The target is a bacterial acyltransferase.

Target sequence: MFCKIKKVFFVLIRGAIKQIDAFSPRLYMKLYNVYLKKNGIVLDGAPRYIHPSVKFDGKGYKKTFLGKDVVISRDSLLLNHDYSIACGFRSIGENVEHEAYWLKEIRVGKNTFVGANVSILPGTIIGENCIIGTGAVIKGFIPDDSIVIGNPAKIVGHTQEWAQRKKEEKDYFFE

Starting binder sequence: DEEEEEYFRNMNSFLRRMMRNGNFTRSSSSRSSGSFSEAELERLFRRMRRELRQLYRRSPTGIISADDFERVARKYGFRLN

In silico complex, binder last:
């Protein structure tokens, strides 16, 4: 009872904090980082920006590790748990009193950019300075300095090499 | 082959960071007749990395799956915390 009431209360506070993004993304992110840390997400420094539409797994807060200057773009999903093993067990005749499930860590290294509509699956380790393309589905170990796209995910480039090329091309704007 | 070496150089760097922070550890093998020397630990890392390289070479995407990484790490007595 008490834990369920506390959880509902934090969900309402989360919703209020997310509304602040429309007026001040900087204030929003300061408050949201406090909320995430209090709910158990392990922060190594502060993420730079997490779009309000990003969904964290409620069972996985204490197993989610975010580094400094991480950016997670809209509609992305971090999944720490998976009940599909319970479906599998039932298909072979296993009727257990409690549903089996996977609960695994997710790690996103510092200065990694996660694009829009990315799914990060249980047990995924993303290194530092990575760029994860929009729509990717990530499961596995992504080394530092990787540019990754697709489902299944594939390493298609290296962030520092890409950035140097873009610096020389000068085809960009400053905010 | 240069891509494989870069992949594993970056993975090794990640693992060393995690060990330094206490986030990648040996299982509780301290009940054995002694702690591992630095040389023994390095031999275990080499064996683990060799198996991970085999998995990398078989991967159609060039990415070791989370399940395979965890299975191999655990086989050699390591775990992420």
């Amino acid at each position: 009872m008490f834990c369920k009431i506390k959880k509902v209360f934090f969900v309402l506070i989360r919703g209020a904090i997310k509304q602040i993004d429309a007026f001040s993304p900087r204030l929003y992110m300061k408050l949201y980082n406090v909320y995430l840390k209090k709910n158990g997400i392990v922060l190594d420094g502060a993420p730079r920006y997490i779009h309000p539409s990003v969904k964290f797994d409620g069972k996985g807060y204490k197993k989610t590790f975010l580094g400094k200057d991480v950016v997670i773009s809209r509609d992305s999903l971090l999944l720490n748990h998976d009940y599909s093993i319970a479906c599998g067990f039932r298909s072979i005749g296993e009727n257990v009193e409690h549903e089996a499930y996977w609960l695994k860590e997710i790690r996103v290294g510092k200065n990694t950019f996660v694009g829009a509509n990315v799914s990060i699956l249980p047990g995924t380790i993303i290194g530092e300075n990575c760029i994860i393309g929009t729509g990717a589905v990530i499961k596995g170990f992504i080394p530092d300095d990787s540019i990754v796209i697709g489902n299944p995910a594939k390493i298609v480039g290296h962030t520092q090499e890409w950035a140097q090329r873009k610096k020389e091309e000068k085809d960009y704007f400053f905010e | 082959d240069e891509e494989e070496e870069e992949y594993f150089r970056n993975m090794n760097s990640f693992l060393r960071r995690m060990m330094r922070n206490g986030n990648f550890t040996r299982s509780s093998s301290s009940r054995s007749s002694g702690s591992f020397s630095e040389a023994e630990l390095e031999r275990l890392f080499r064996r683990m990395r060799r198996e991970l390289r085999q998995l990398y070479r078989r991967s159609p995407t060039g990415i070791i799956s989370a399940d395979d990484f965890e299975r191999v790490a655990r086989k050699y007595g390591f775990r992420l915390n």

Nothing here is measured in a laboratory: all structures and all effects on binding are computational predictions.

The first step is E6→Q, in the binder's first helix. The starting design has no reliable placement on the target, so E6 has no contacts to describe. Is the substitution predicted to be good or bad for binding?

Good. The binder now settles into a defined position, with Q6 resting against the target's H158. Glutamine keeps the length of glutamate without its charge, which may suit a spot near the target's acidic D145. This design becomes the parent, the best so far and the basis for the next step.

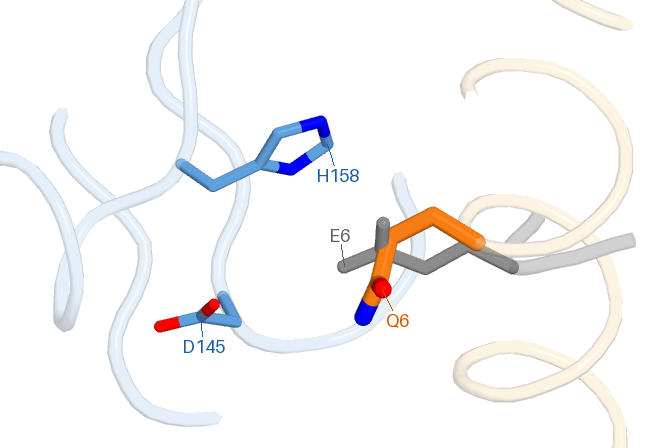
E6→Q is shown near the target's D145 and H158, with the old side chain in gray, the new one in orange and target residues in blue. The close-ups each come from a single predicted structure, whose polar contacts are dashed; the text counts only contacts that most of the models share.

In the same helix, the binder's Y7 hydrogen-bonds to the backbone of the target's F141 and packs against P143 and I155. How would binding shift with Y7→I?

It would likely weaken. The model no longer places the binder with confidence. Isoleucine is hydrophobic, but it has neither tyrosine's reach nor its hydroxyl, so it probably cannot both cover this patch and bond to the backbone. The parent keeps Y7.

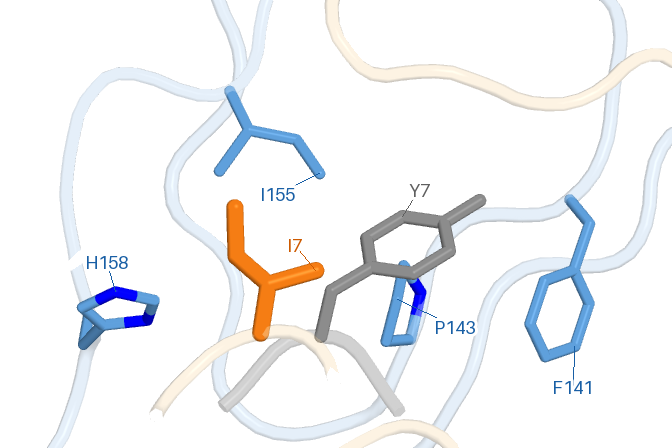
Y7→I is shown with the target's F141, P143, I155 and H158.

Farther along that helix, the binder's M18 leans on the target's R107. What is the verdict on M18→I?

Detrimental, according to the prediction, and the binder's position becomes uncertain. Methionine is slender and flexible, whereas isoleucine branches close to the backbone and may fit less easily beside the arginine. M18 stays.

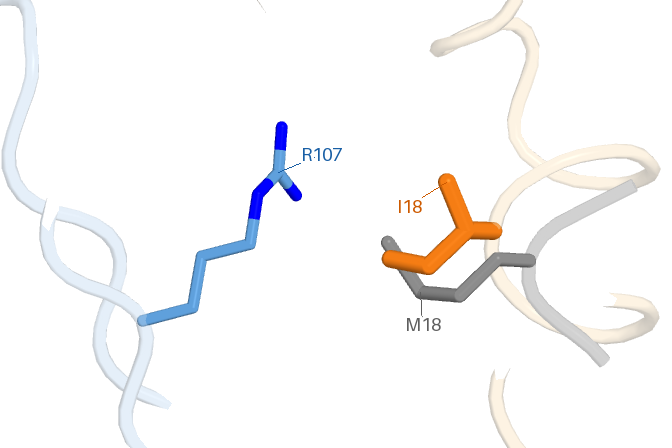
M18→I is shown beside the target's R107.

The next step combines S13→Q/R17→F/I64→V. In the binder's first helix, S13 grazes the target's D144, while R17 packs against E128 and forms salt bridges with E128 and D144. The binder's I64, in a loop, makes a backbone-to-backbone hydrogen bond with the target's F141. Does this combination damage binding?

It does; predicted binding suffers greatly, and no dependable binding arrangement emerges. Losing the positive charge between the acidic residues is a plausible cause, since phenylalanine cannot form salt bridges. The substitutions arrive together, however, so this step cannot assign the blame. None is kept.

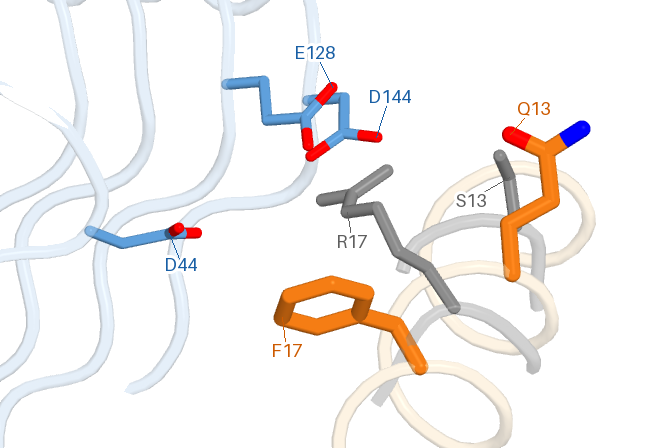
R17→F and S13→Q are shown with the target's D44, E128 and D144.

R17→A changes only the binder arginine that pairs with the target's E128 and D144. Does it compromise recognition of the target?

Yes, predicted recognition is severely compromised, and the binder again lacks a reliable placement. Removing this side chain is enough to cause a large loss. With a small replacement faring badly here and a bulky one in the previous step, the likely requirement is a long, positively charged side chain. The parent retains R17.

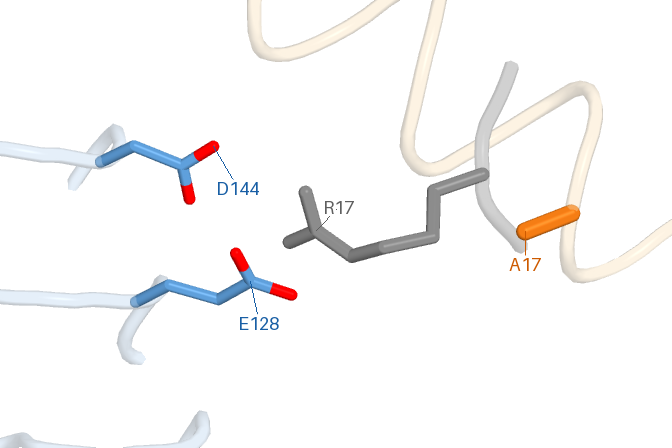
R17→A is shown with the target's E128 and D144.

Q54 lies in the binder's second helix and has no consistent contact with the target. Is Q54→P expected to be good or bad for binding?

Good. P54 makes no consistent contact either, but the interface changes elsewhere. The binder's Q6 gains a hydrogen bond to H158, and its T61 packs against A153 and hydrogen-bonds to that residue's backbone. Meanwhile, the binder's F14 loses contact with G127, and its N81 loses a backbone hydrogen bond to R107.

Proline usually disrupts a helix, so it may alter how the following loop meets the target, although the contacts do not establish this. The design with P54 becomes the parent.

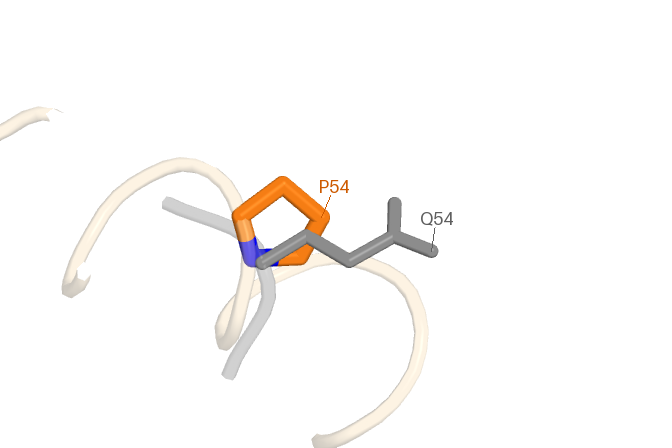
Q54→P is shown with no target residue close enough to be drawn.

In the binder's third helix, F69 packs against the target's I125 and F141. How would binding shift with F69→M?

It would likely weaken a great deal, and the model cannot settle on where the binder sits. Methionine preserves hydrophobic character, so that alone seems insufficient. A broad, rigid ring probably fits against I125 and F141 in a way that a flexible chain cannot. F69 is retained.

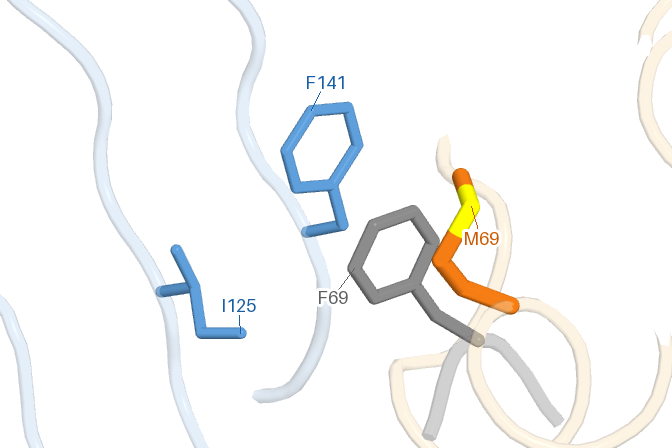
F69→M is shown with the target's I125 and F141.

L80, in the loop at the end of the binder, also rests on the target's I125. What is the verdict on L80→H?

Detrimental, as modelled. H80 packs against the target's E105 and hydrogen-bonds to it, but the contact with I125 is gone. The neighboring binder residue, N81, also loses its packing and backbone hydrogen bond with E105. The new polar contact apparently does not make up for these losses, and the parent keeps L80.

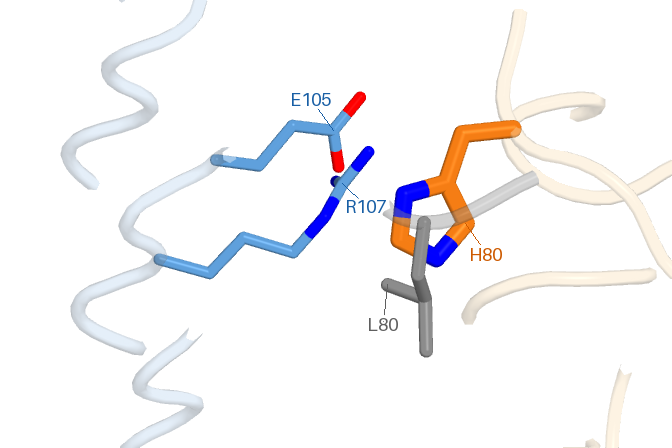
L80→H is shown with the target's E105 and R107, the old binder laid onto the new pose.

In the current parent, the binder's M18 only brushes the target's R107. Does M18→L damage binding?

It does; binding is predicted to suffer. L18 brushes R107 much as methionine does, while the binder's N81 loses its backbone hydrogen bond with E105. The local contacts explain little. Since isoleucine also fares worse, this position may prefer an unbranched side chain, and M18 remains.

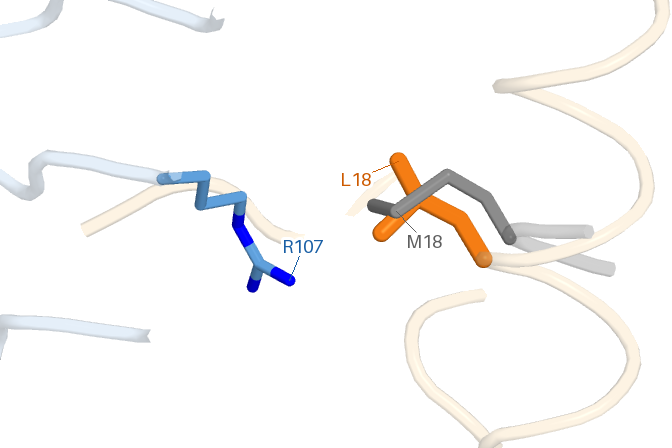
M18→L is shown beside the target's R107.

Next comes E3→D/F14→I/A66→G. In the binder's first helix, E3 has no lasting target contact, and F14 packs against the target's I125 and F141. In its third helix, A66 sits against the target's G123. Does this set compromise recognition?

Yes, predicted recognition is badly compromised, with no trustworthy placement of the binder. Isoleucine may cover the hydrophobic patch less well than phenylalanine, and glycine may loosen the third helix. Their effects cannot be separated from each other or from that of D3. The parent is unchanged.

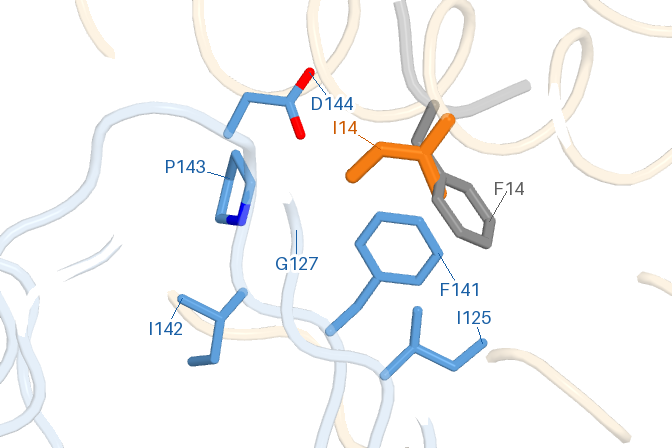
F14→I is shown with the target's I125, G127, F141, I142, P143 and D144.

L80→D puts an acidic residue in place of the binder leucine that touches the target's I125. Is it predicted to be good or bad for binding?

Bad. D80 lies close to the target's E105, bringing like charges together, and the binder's N81 again loses its packing and backbone hydrogen bond with E105. Repulsion may contribute, but histidine also fares worse without it. The shared explanation is more likely the loss of leucine's nonpolar packing and the disturbance of its neighbor. L80 stays.

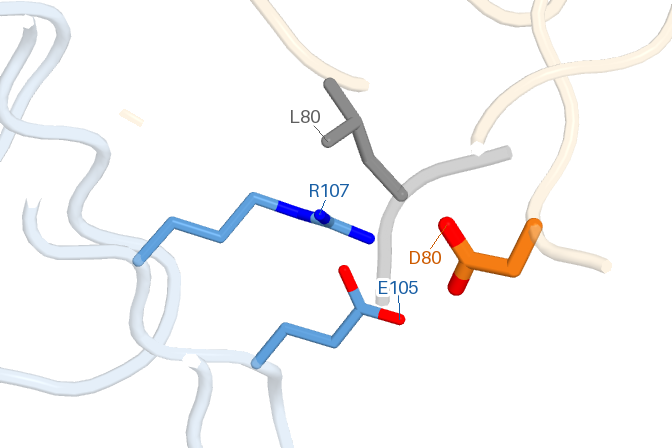
L80→D is shown with the target's E105 and R107, the old binder laid onto the new pose.

Another step combines E3→R/R17→L/F69→T. The binder's E3 has no regular partner, R17 forms salt bridges with the target's E128 and D144, and F69 lies against I125 and F141. How would binding shift?

It would likely weaken sharply, and the binder's location is left unresolved. Both R17 and F69 have already proved sensitive to single substitutions in these predictions, so losing the charge, the ring or both could account for the result. Little can be learned about R3, and the set is dropped.

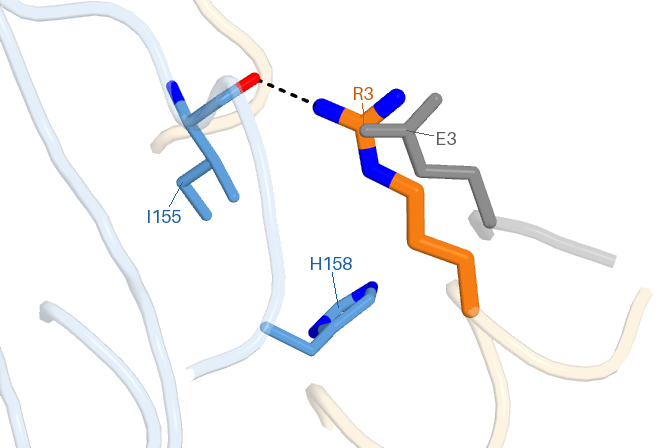
E3→R is shown with the target's I155 and H158.

F14→K alters just the first-helix binder residue that packs against the target's I125 and F141. What is the verdict?

Strongly detrimental in the prediction, which yields no credible arrangement of the complex. The target's acidic E128 and D144 are nearby, but the surface that F14 touches is hydrophobic. Lysine brings a charge to that surface and removes the ring. Together with the earlier combination containing isoleucine, this suggests that aromatic packing matters here. F14 is kept.

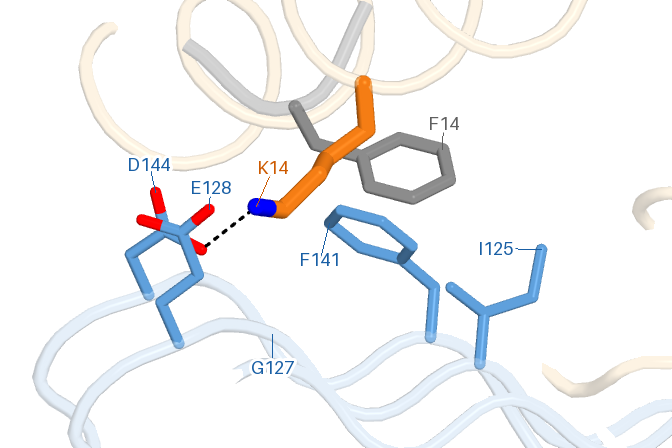
F14→K is shown with the target's I125, G127, E128, F141 and D144.

N10, in the binder's first helix, packs against the target's P143 and D144 and hydrogen-bonds to the backbone of D144. Does N10→G damage binding?

It doesn't; predicted binding improves greatly. G10 only skims P143 and D144, but the binder's S13 now packs against D144 and hydrogen-bonds to it, and F14 regains contact with G127. In the binder's loop, T61 loses its packing and hydrogen bond with A153, and I63 loses contact with K154.

Removing the side chain probably lets the helix sit closer to the target, which would help its neighbors engage. A residue can make contacts of its own and still obstruct a better fit. This design becomes the parent.

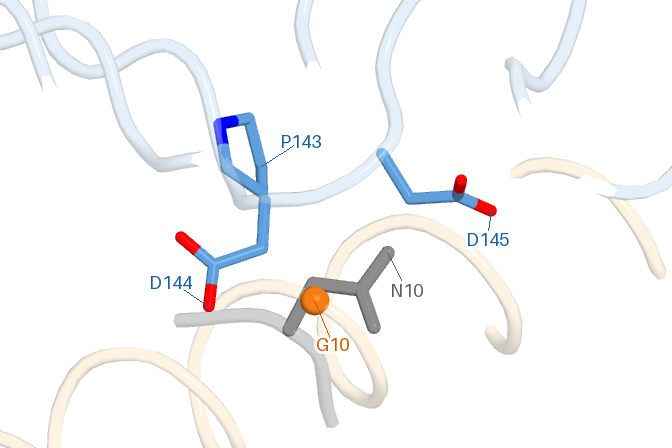
N10→G is shown with the target's P143, D144 and D145.

A66→S/E70→L/N81→Q changes the binder's third helix and tail. In this parent, A66 packs against the target's G140, E70 packs against I125, and N81 lightly touches E105 and R107. Does the combination compromise recognition?

No, recognition is predicted to improve. S66 hydrogen-bonds to the target's backbone at G123, G140 and F141 and packs against I125 and G140. L70 rests on I125, and Q81 grazes F65 and R107. The binder's L80 gains contact with R107, while F69 loses contact with I125.

Serine seems well suited to a tight space lined with backbone groups, and leucine is a more natural partner for I125 than glutamate. No substitution is tested alone, so the credit belongs to the set, which is carried forward.

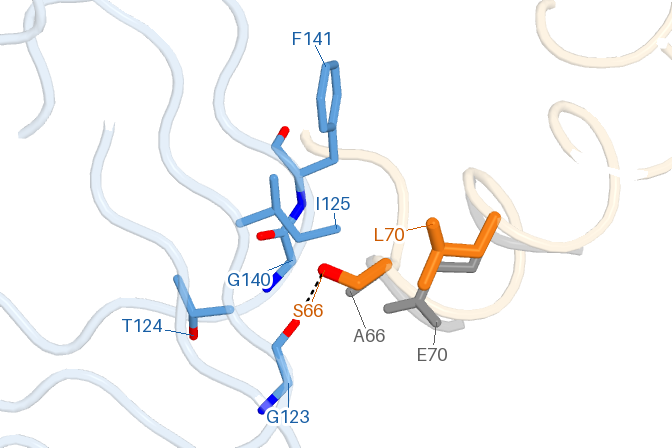
A66→S and E70→L are shown with the target's G123, T124, I125, G140 and F141.

The best design overall carries E6→Q/N10→G/Q54→P/A66→S/E70→L/N81→Q. It is predicted to bind far better than the starting design, with a confidently modelled interface.

Final binder sequence: DEEEEQYFRGMNSFLRRMMRNGNFTRSSSSRSSGSFSEAELERLFRRMRRELRPLYRRSPTGIISSDDFLRVARKYGFRLQ

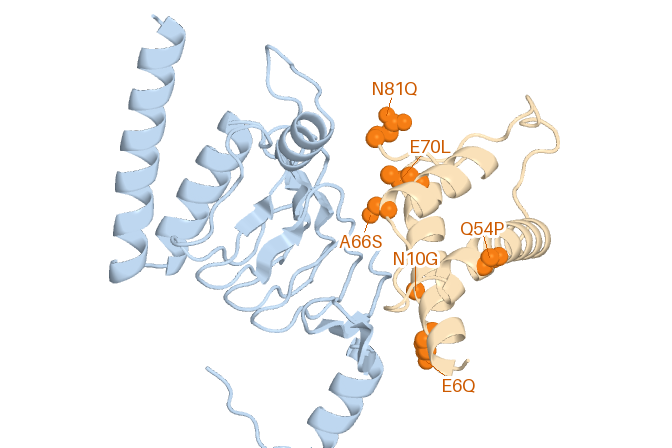
The whole final complex is shown with the target in pale blue, the binder in pale orange and the side chains that differ from the start as orange spheres.

The predictions favor a binder that covers the target's hydrophobic I125 and F141. Aromatic rings at binder positions 14 and 69 do much of this, joined by M11 against F141 and L70 against I125. They also favor tyrosine at position 7, which packs against F141, P143 and I155 while hydrogen-bonding to the backbone of F141.

Near the target's D144, the preferred arrangement is glycine at binder position 10, which makes a backbone hydrogen bond to it in the final model, with S13 bonding alongside and R17 bridging to E128 and D144. Neutral glutamine suits position 6, against H158. The binder's T61 and I63 pack along the target's P152 to I155 stretch, I64 and the small, polar S66 hydrogen-bond to target backbone, and D67 pairs with K104, although these roles are not tested individually. Proline at position 54 appears to help indirectly.

The predictions argue against replacing the rings at binder positions 7, 14 and 69, removing the charge at 17, putting a branched side chain at 18, or exchanging L80 for a polar or acidic residue.